# Designing a nanobody against the acetyltransferase YwnH

The target is phosphinothricin acetyltransferase YwnH: MRVRLAEPKDTVSIAAIYNQGIEERSSTFETAPRSLADMLDRINAMERYPVLVMVDEANQVFGWAGLSSYRGRACYDGIADFSIYLDRSVRGEGLGKQLLQSLLAEAEARGFWKVLSRIFTFNHASLALCEACGFRQVGVYEKHACLEGRWLDCVIVERLFPINQPA

The starting binder is a nanobody of 121 residues: QVQLVESGGGLVQAGGSLRLSCTASGYTGSIYVMAWYRQAPGKERELVAAINGFFRTLYADSVKGRFTISRDNTKNTVSLQMDSLKPEDTAVYYCNAKVRDRDTLSFEEFWGQGTQVTVSS

Predicted complex (target, then binder):
């Protein structure tokens, strides 16, 4: 398994893996599948917010991770949200750490001073992954999302890159 | 095979100056952070100064105003100018580089073998 930047040819696989998350979970606030056009647009707009894929030697995609905008004010320009998704066939094999570490290196290299996410409290695997990658748990938003009639709590996680902080 | 070669260490009296240099070779891709760390006997290795690919710098509080990190991308060299040296600055100083391959996104952190700086009173 290796990590590389996403390419337009990866769009179908990226969307398929993201939509597994909608069906099961657990890691997105969205309840409707994202279209291929939405994912292609994201891949074509990677100048600021990269999308990475994890592939085997046959170039088959088994995971992806990406940065996205946090908020539209200049004082937050160095902050990005992140997301990470693994195909269900490869979960629990330690590949998430490799993918997230690659995303963090990319974020630091691009000059971000923070990445963050909100993770449902029951998603123990993602919380453990973030801890292993040096994230700090900031706090918990109680009853932050309502999905399928259930109120869900979210842990806020953050990772700093002090070298990139403005003086 | 990435290699980081430090130079410029030595013995100096308190109040004196030294300039450390570190040259990176053998990498493919880009170095996005270069840094100096130090380790005194019986202590943990600590960050002294770092510089990124946008020339933004970060310093430990204990060296701010006395040390200056700089980077020459044409020679793949990072330097640490150390002025107003104190006995507390005595340590082995290590060059560190974070390297990224743009195409494969392989990344690694590399360390030099270290150079001794000794500040006598």

The site combines the target's helix around Q101 to R110, strand residues such as R4, L5 and L52, and the C-terminal stretch from P162 onward. The binder's CDR1 faces the helix, CDR2 mainly the C-terminal stretch, and CDR3 both helix and strands. Residues are numbered sequentially along each chain, not by an antibody scheme.

All structures and binding effects here are computed, not measured. Each step makes one or two swaps in the parent, the best design so far.

## CDR3 and its neighbours

Step 1 pairs L58R with L105E and gives a far poorer predicted binder. In the parent, L58 lies against target P162 and I163, and L105 against target R4, L5 and L52. The variant has no reliable pose. Both swaps put charge on largely nonpolar surfaces, so either could be responsible.

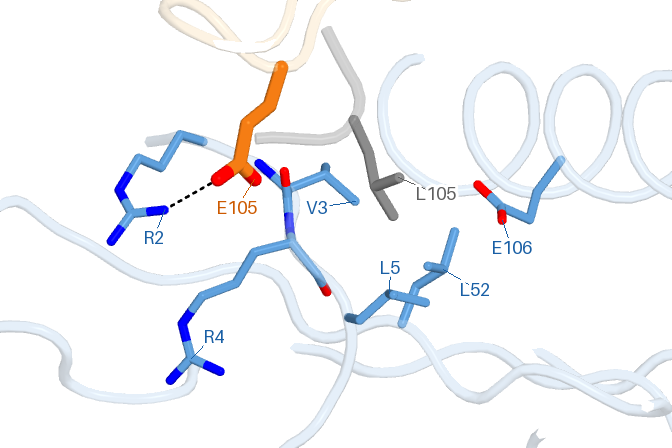
L105E beside target R4, L5 and L52, with the old side chain gray, the new one orange and target residues blue. Only one of the repeated predictions is pictured each time, with dashes for its possible hydrogen bonds; the text goes by what most predictions agree on, which may be fewer bonds.

In step 2, F107P is predicted to boost binding greatly, and it is kept. Phenylalanine rested on target Q101, S102 and A105. Proline retains Q101 and A105, while the backbone of binder L105 gains a hydrogen bond to target S102. The small, rigid ring probably holds CDR3 in a shape that fits the helix.

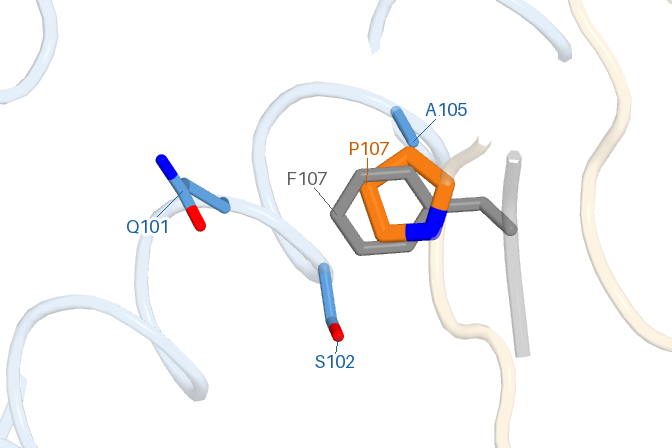
F107P beside target Q101, S102 and A105.

Step 3 combines V33I and R102P, which are expected to enhance affinity and both enter the parent. Valine only grazed target E108 and I163, whereas isoleucine, one carbon larger, packs against both. Binder position 102 makes no lasting contact in either form, though proline may stiffen the loop. Binder R100 also gains target A105, and binder L105 loses target L52. The credit cannot be divided.

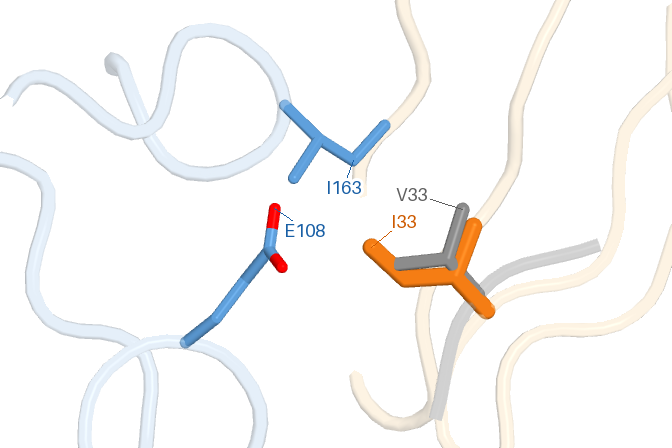
V33I beside target E108 and I163.

## The helix and its flanks

Y32S with A50L, step 4, is predicted to bind far worse. The parent's Y32 covers target A105, E108 and A109, while its A50 just brushes target I163. No dependable pose emerges. Serine may leave the helix uncovered, or leucine may crowd the space near CDR2.

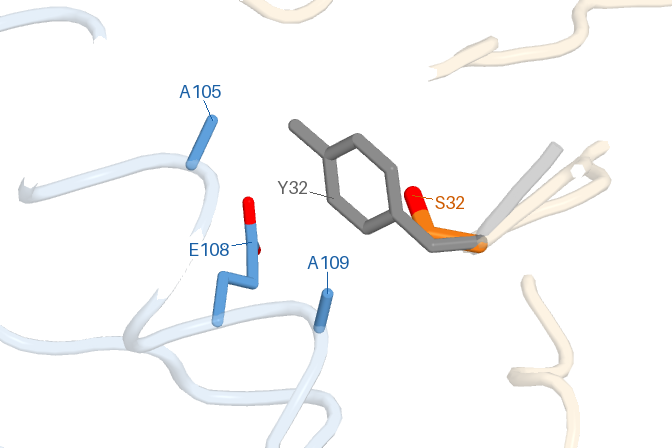
Y32S beside target A105, E108 and A109, with the variant laid onto the parent's pose.

Step 5 introduces R100Y and L105K, which are expected to reduce affinity sharply. Tyrosine replaces the salt bridge to target E106 with a neutral hydrogen bond. Lysine meets target L5 but gives up leucine's packing on V3 and R4 and its backbone bond to S102. Binder Y32, F54 and R56 also shed contacts. Both the lost charge pair and the new charge near target R4 are plausible costs.

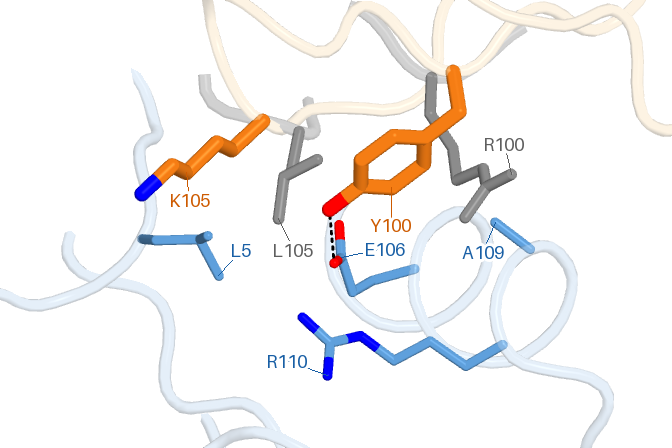
R100Y and L105K near target L5, E106, A109 and R110, with the parent laid onto the new pose.

Step 6, N52S with T104K, yields a much poorer predicted binder. Binder N52 packed on target I163 and hydrogen-bonded to N164, but the shorter serine loses the bond and scarcely reaches I163. At 104, threonine's packing on target R2 gives way to a main-chain hydrogen bond with V3. That bond evidently does not offset the losses, and lysine may sit uneasily near the positive R2.

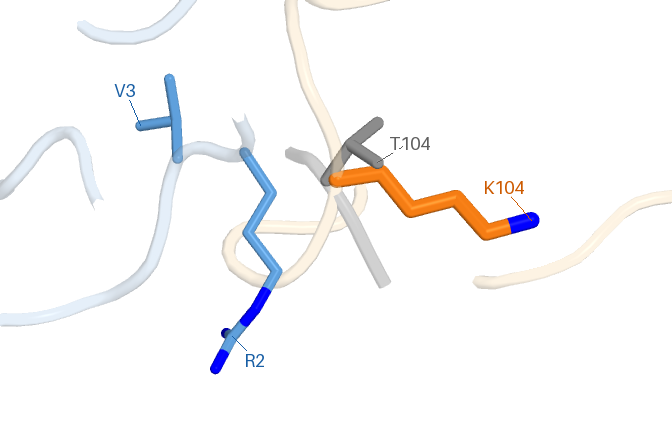
T104K beside target R2 and V3.

Y32R alone, in step 7, is predicted to diminish binding severely. Arginine might seem a natural partner for target E108, yet no trustworthy pose results. Tyrosine also covers target A105 and A109, whose small side chains leave a flat patch that probably suits a ring better than a flexible, charged chain.

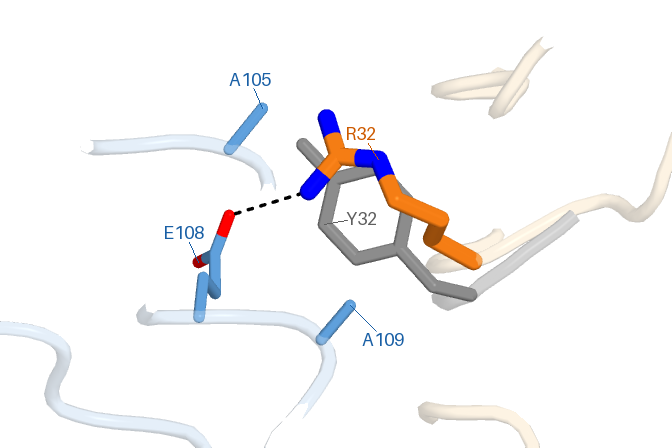
Y32R beside target A105, E108 and A109.

Step 8 tries Y32L and R56K, and the variant is predicted to bind much worse. Its pose is again uncertain. Leucine keeps position 32 nonpolar but lacks the ring. Lysine keeps the charge at 56 but may not reproduce arginine's packing and hydrogen bonding at target N164. The result fits a need for an aromatic residue at 32, although the second swap clouds the test.

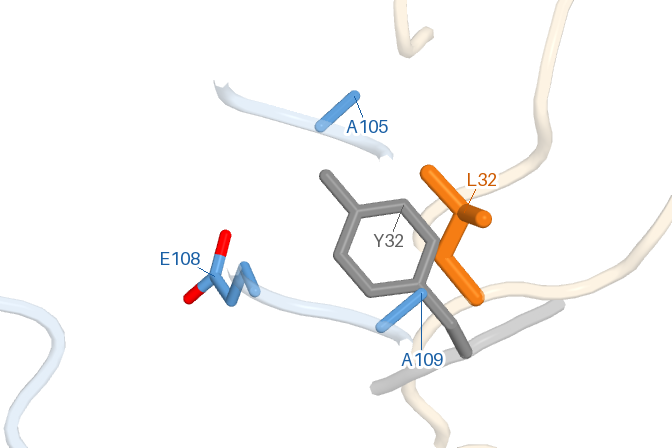
Y32L beside target A105, E108 and A109.

## The strands and the ends of the site

In step 9, N52Q and L105F are expected to reduce affinity greatly. The pose shifts: glutamine leaves target I163 and N164 to bond with the backbone of E108 and A109. Phenylalanine spreads over target V3, R4, L5, L52 and E106, without leucine's backbone bond to S102. Binder S30 and F54 find new partners, but Y32 and I33 both lose target E108. The new contacts apparently cannot replace the original fit.

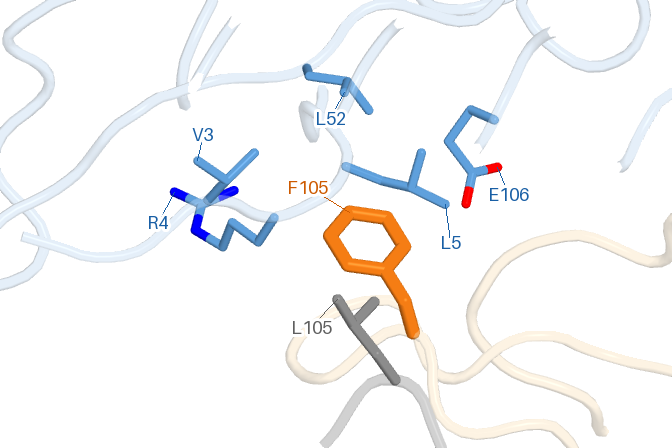
L105F among target V3, R4, L5, L52 and E106, with the parent laid onto the new pose.

Step 10 makes T104N and S106V, giving a better predicted binder that becomes the parent. Asparagine keeps threonine's packing on target R2 and adds a hydrogen bond to the backbone of V3. Serine hardly met target Q98 and S102, whereas valine packs on V3 and Q98. The backbones of binder D103 and L105 now bond to target R2 and V3, and L105 regains target L52. Binder Y32 and R100 lose some helix packing. Together, the swaps seem to seat CDR3 along the strand edge.

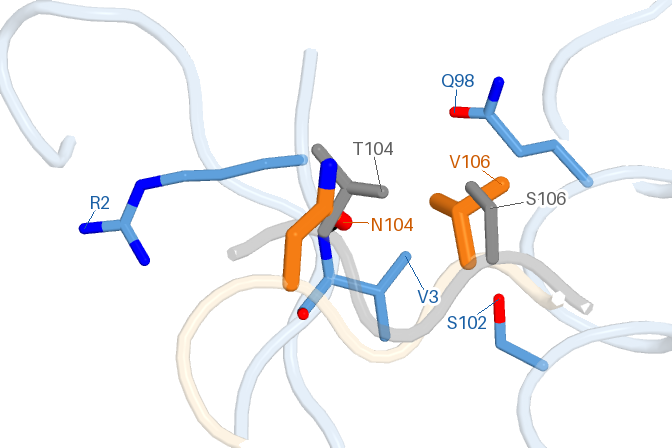
T104N and S106V beside target R2, V3, Q98 and S102.

N52Q with R100K, step 11, is predicted to diminish binding heavily. No convincing pose is found. Lysine could in principle keep the salt bridge to target E106, but it is shorter than arginine. Glutamine, as in step 9, may be too long for the fit at target I163 and N164. Neither swap is tested alone.

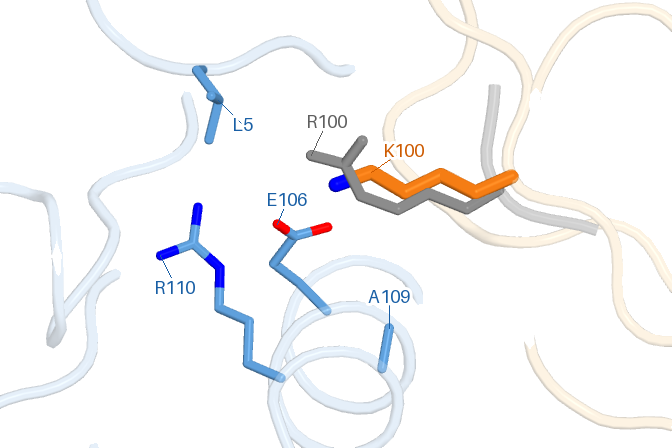
R100K near target E106, A109 and R110, with the variant laid onto the parent's pose.

Step 12 joins T57I to P107R and is predicted to bind far worse. Position 57 only skims target I163 either way. Arginine, however, gives up proline's seat on target Q101, S102 and A105, merely grazing Q101, and binder N104 loses target R2 and V3. This suggests that proline helps position the neighbouring residues.

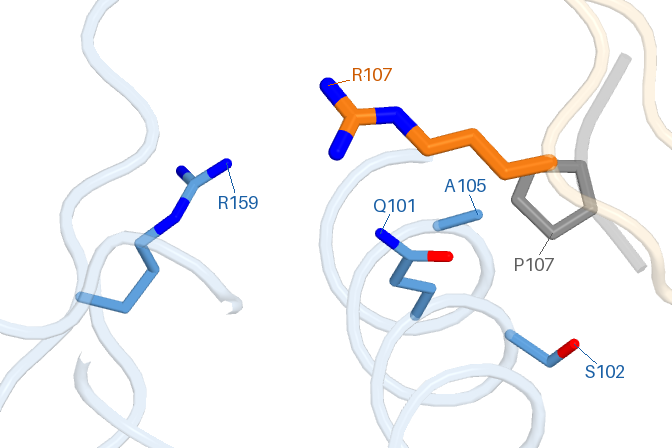
P107R beside target Q101, S102 and A105.

## CDR2 and the contacts across the site

F54N, in step 13, leaves predicted binding about the same, so the parent stands. Phenylalanine lay against target R110, while asparagine has no steady partner. Aromatic rings often pair well with arginine, but this contact appears to contribute little.

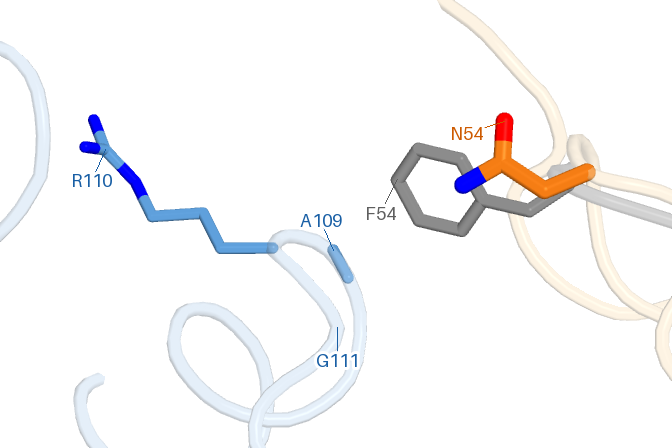
F54N near target A109, R110 and G111.

Step 14, I51V, also makes little difference to expected affinity and is not kept. Both side chains lie at the fringe of target I163, so removing a carbon changes little at the interface.

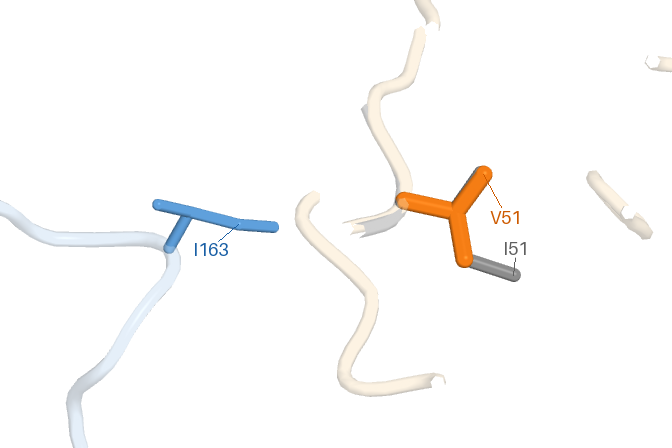
I51V near target I163.

With R56F and L58F, step 15 produces a far poorer predicted binder. F56 still packs on target N164. F58 keeps target P162 but loses I163, and binder R100 regains target A109. The rings may fit the C-terminal stretch badly, though these modest contact changes do not fully explain so large an effect.

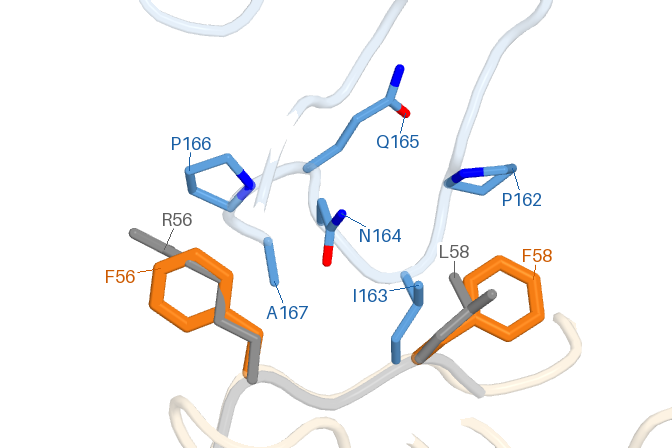
R56F and L58F along target P162 to A167.

Step 16, L105V with P107M, is expected to reduce affinity substantially. Valine keeps most of leucine's contacts, trading target L5 for S102, and binder P102 picks up L5. Methionine abandons target Q101 and S102 and only brushes A105. Binder N104 loses target R2 and V3, and binder V106 loses V3. The resemblance to step 12 points toward the missing proline, without clearing valine.

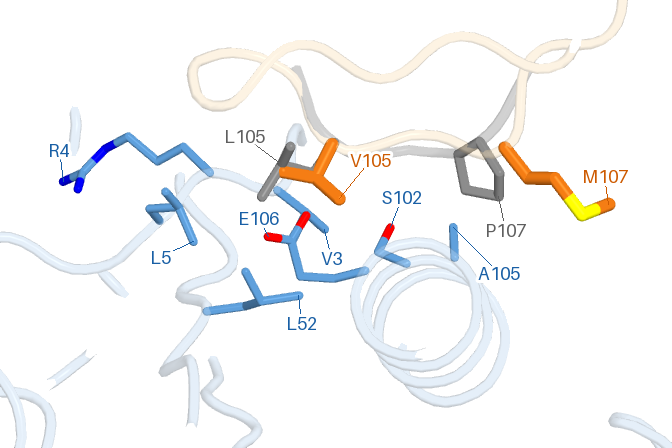
L105V and P107M near target V3, R4, L5, L52, S102 and A105.

## What the target asks of a binder

The best design comes from step 10 and carries V33I, R102P, T104N, S106V and F107P. It has a confidently modelled interface and is a far better predicted binder than the start.

Its sequence is: QVQLVESGGGLVQAGGSLRLSCTASGYTGSIYIMAWYRQAPGKERELVAAINGFFRTLYADSVKGRFTISRDNTKNTVSLQMDSLKPEDTAVYYCNAKVRDPDNLVPEEFWGQGTQVTVSS

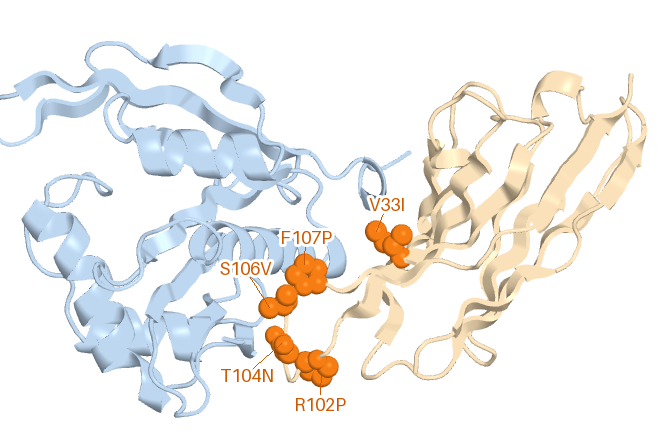
The final complex, with the target pale blue, the binder pale orange and side chains that differ from the start as orange spheres.

The predictions favor a CDR3 fitted between the target's helix and first strand. Binder P107 supplies a compact, rigid contact with the helix, L105 fills the patch at target V3, R4, L5 and L52, N104 hydrogen-bonds to the strand, and V106 adds nonpolar packing. Along the helix, they favor aromatic Y32 and aliphatic I33, with binder K98 and R100 forming salt bridges to target E108 and E106. At the C-terminal stretch, they favor keeping N52 for its hydrogen bond, with R56 and L58 alongside. Binder positions 51 and 54 tolerate the swaps tried.

The predictions argue against losing the ring at 32, placing long side chains at 107, putting charge at 105, resizing N52, and making 56 and 58 both aromatic. The evidence is firmest at 32 and 107, where single swaps were tested. The other warnings rest on paired swaps.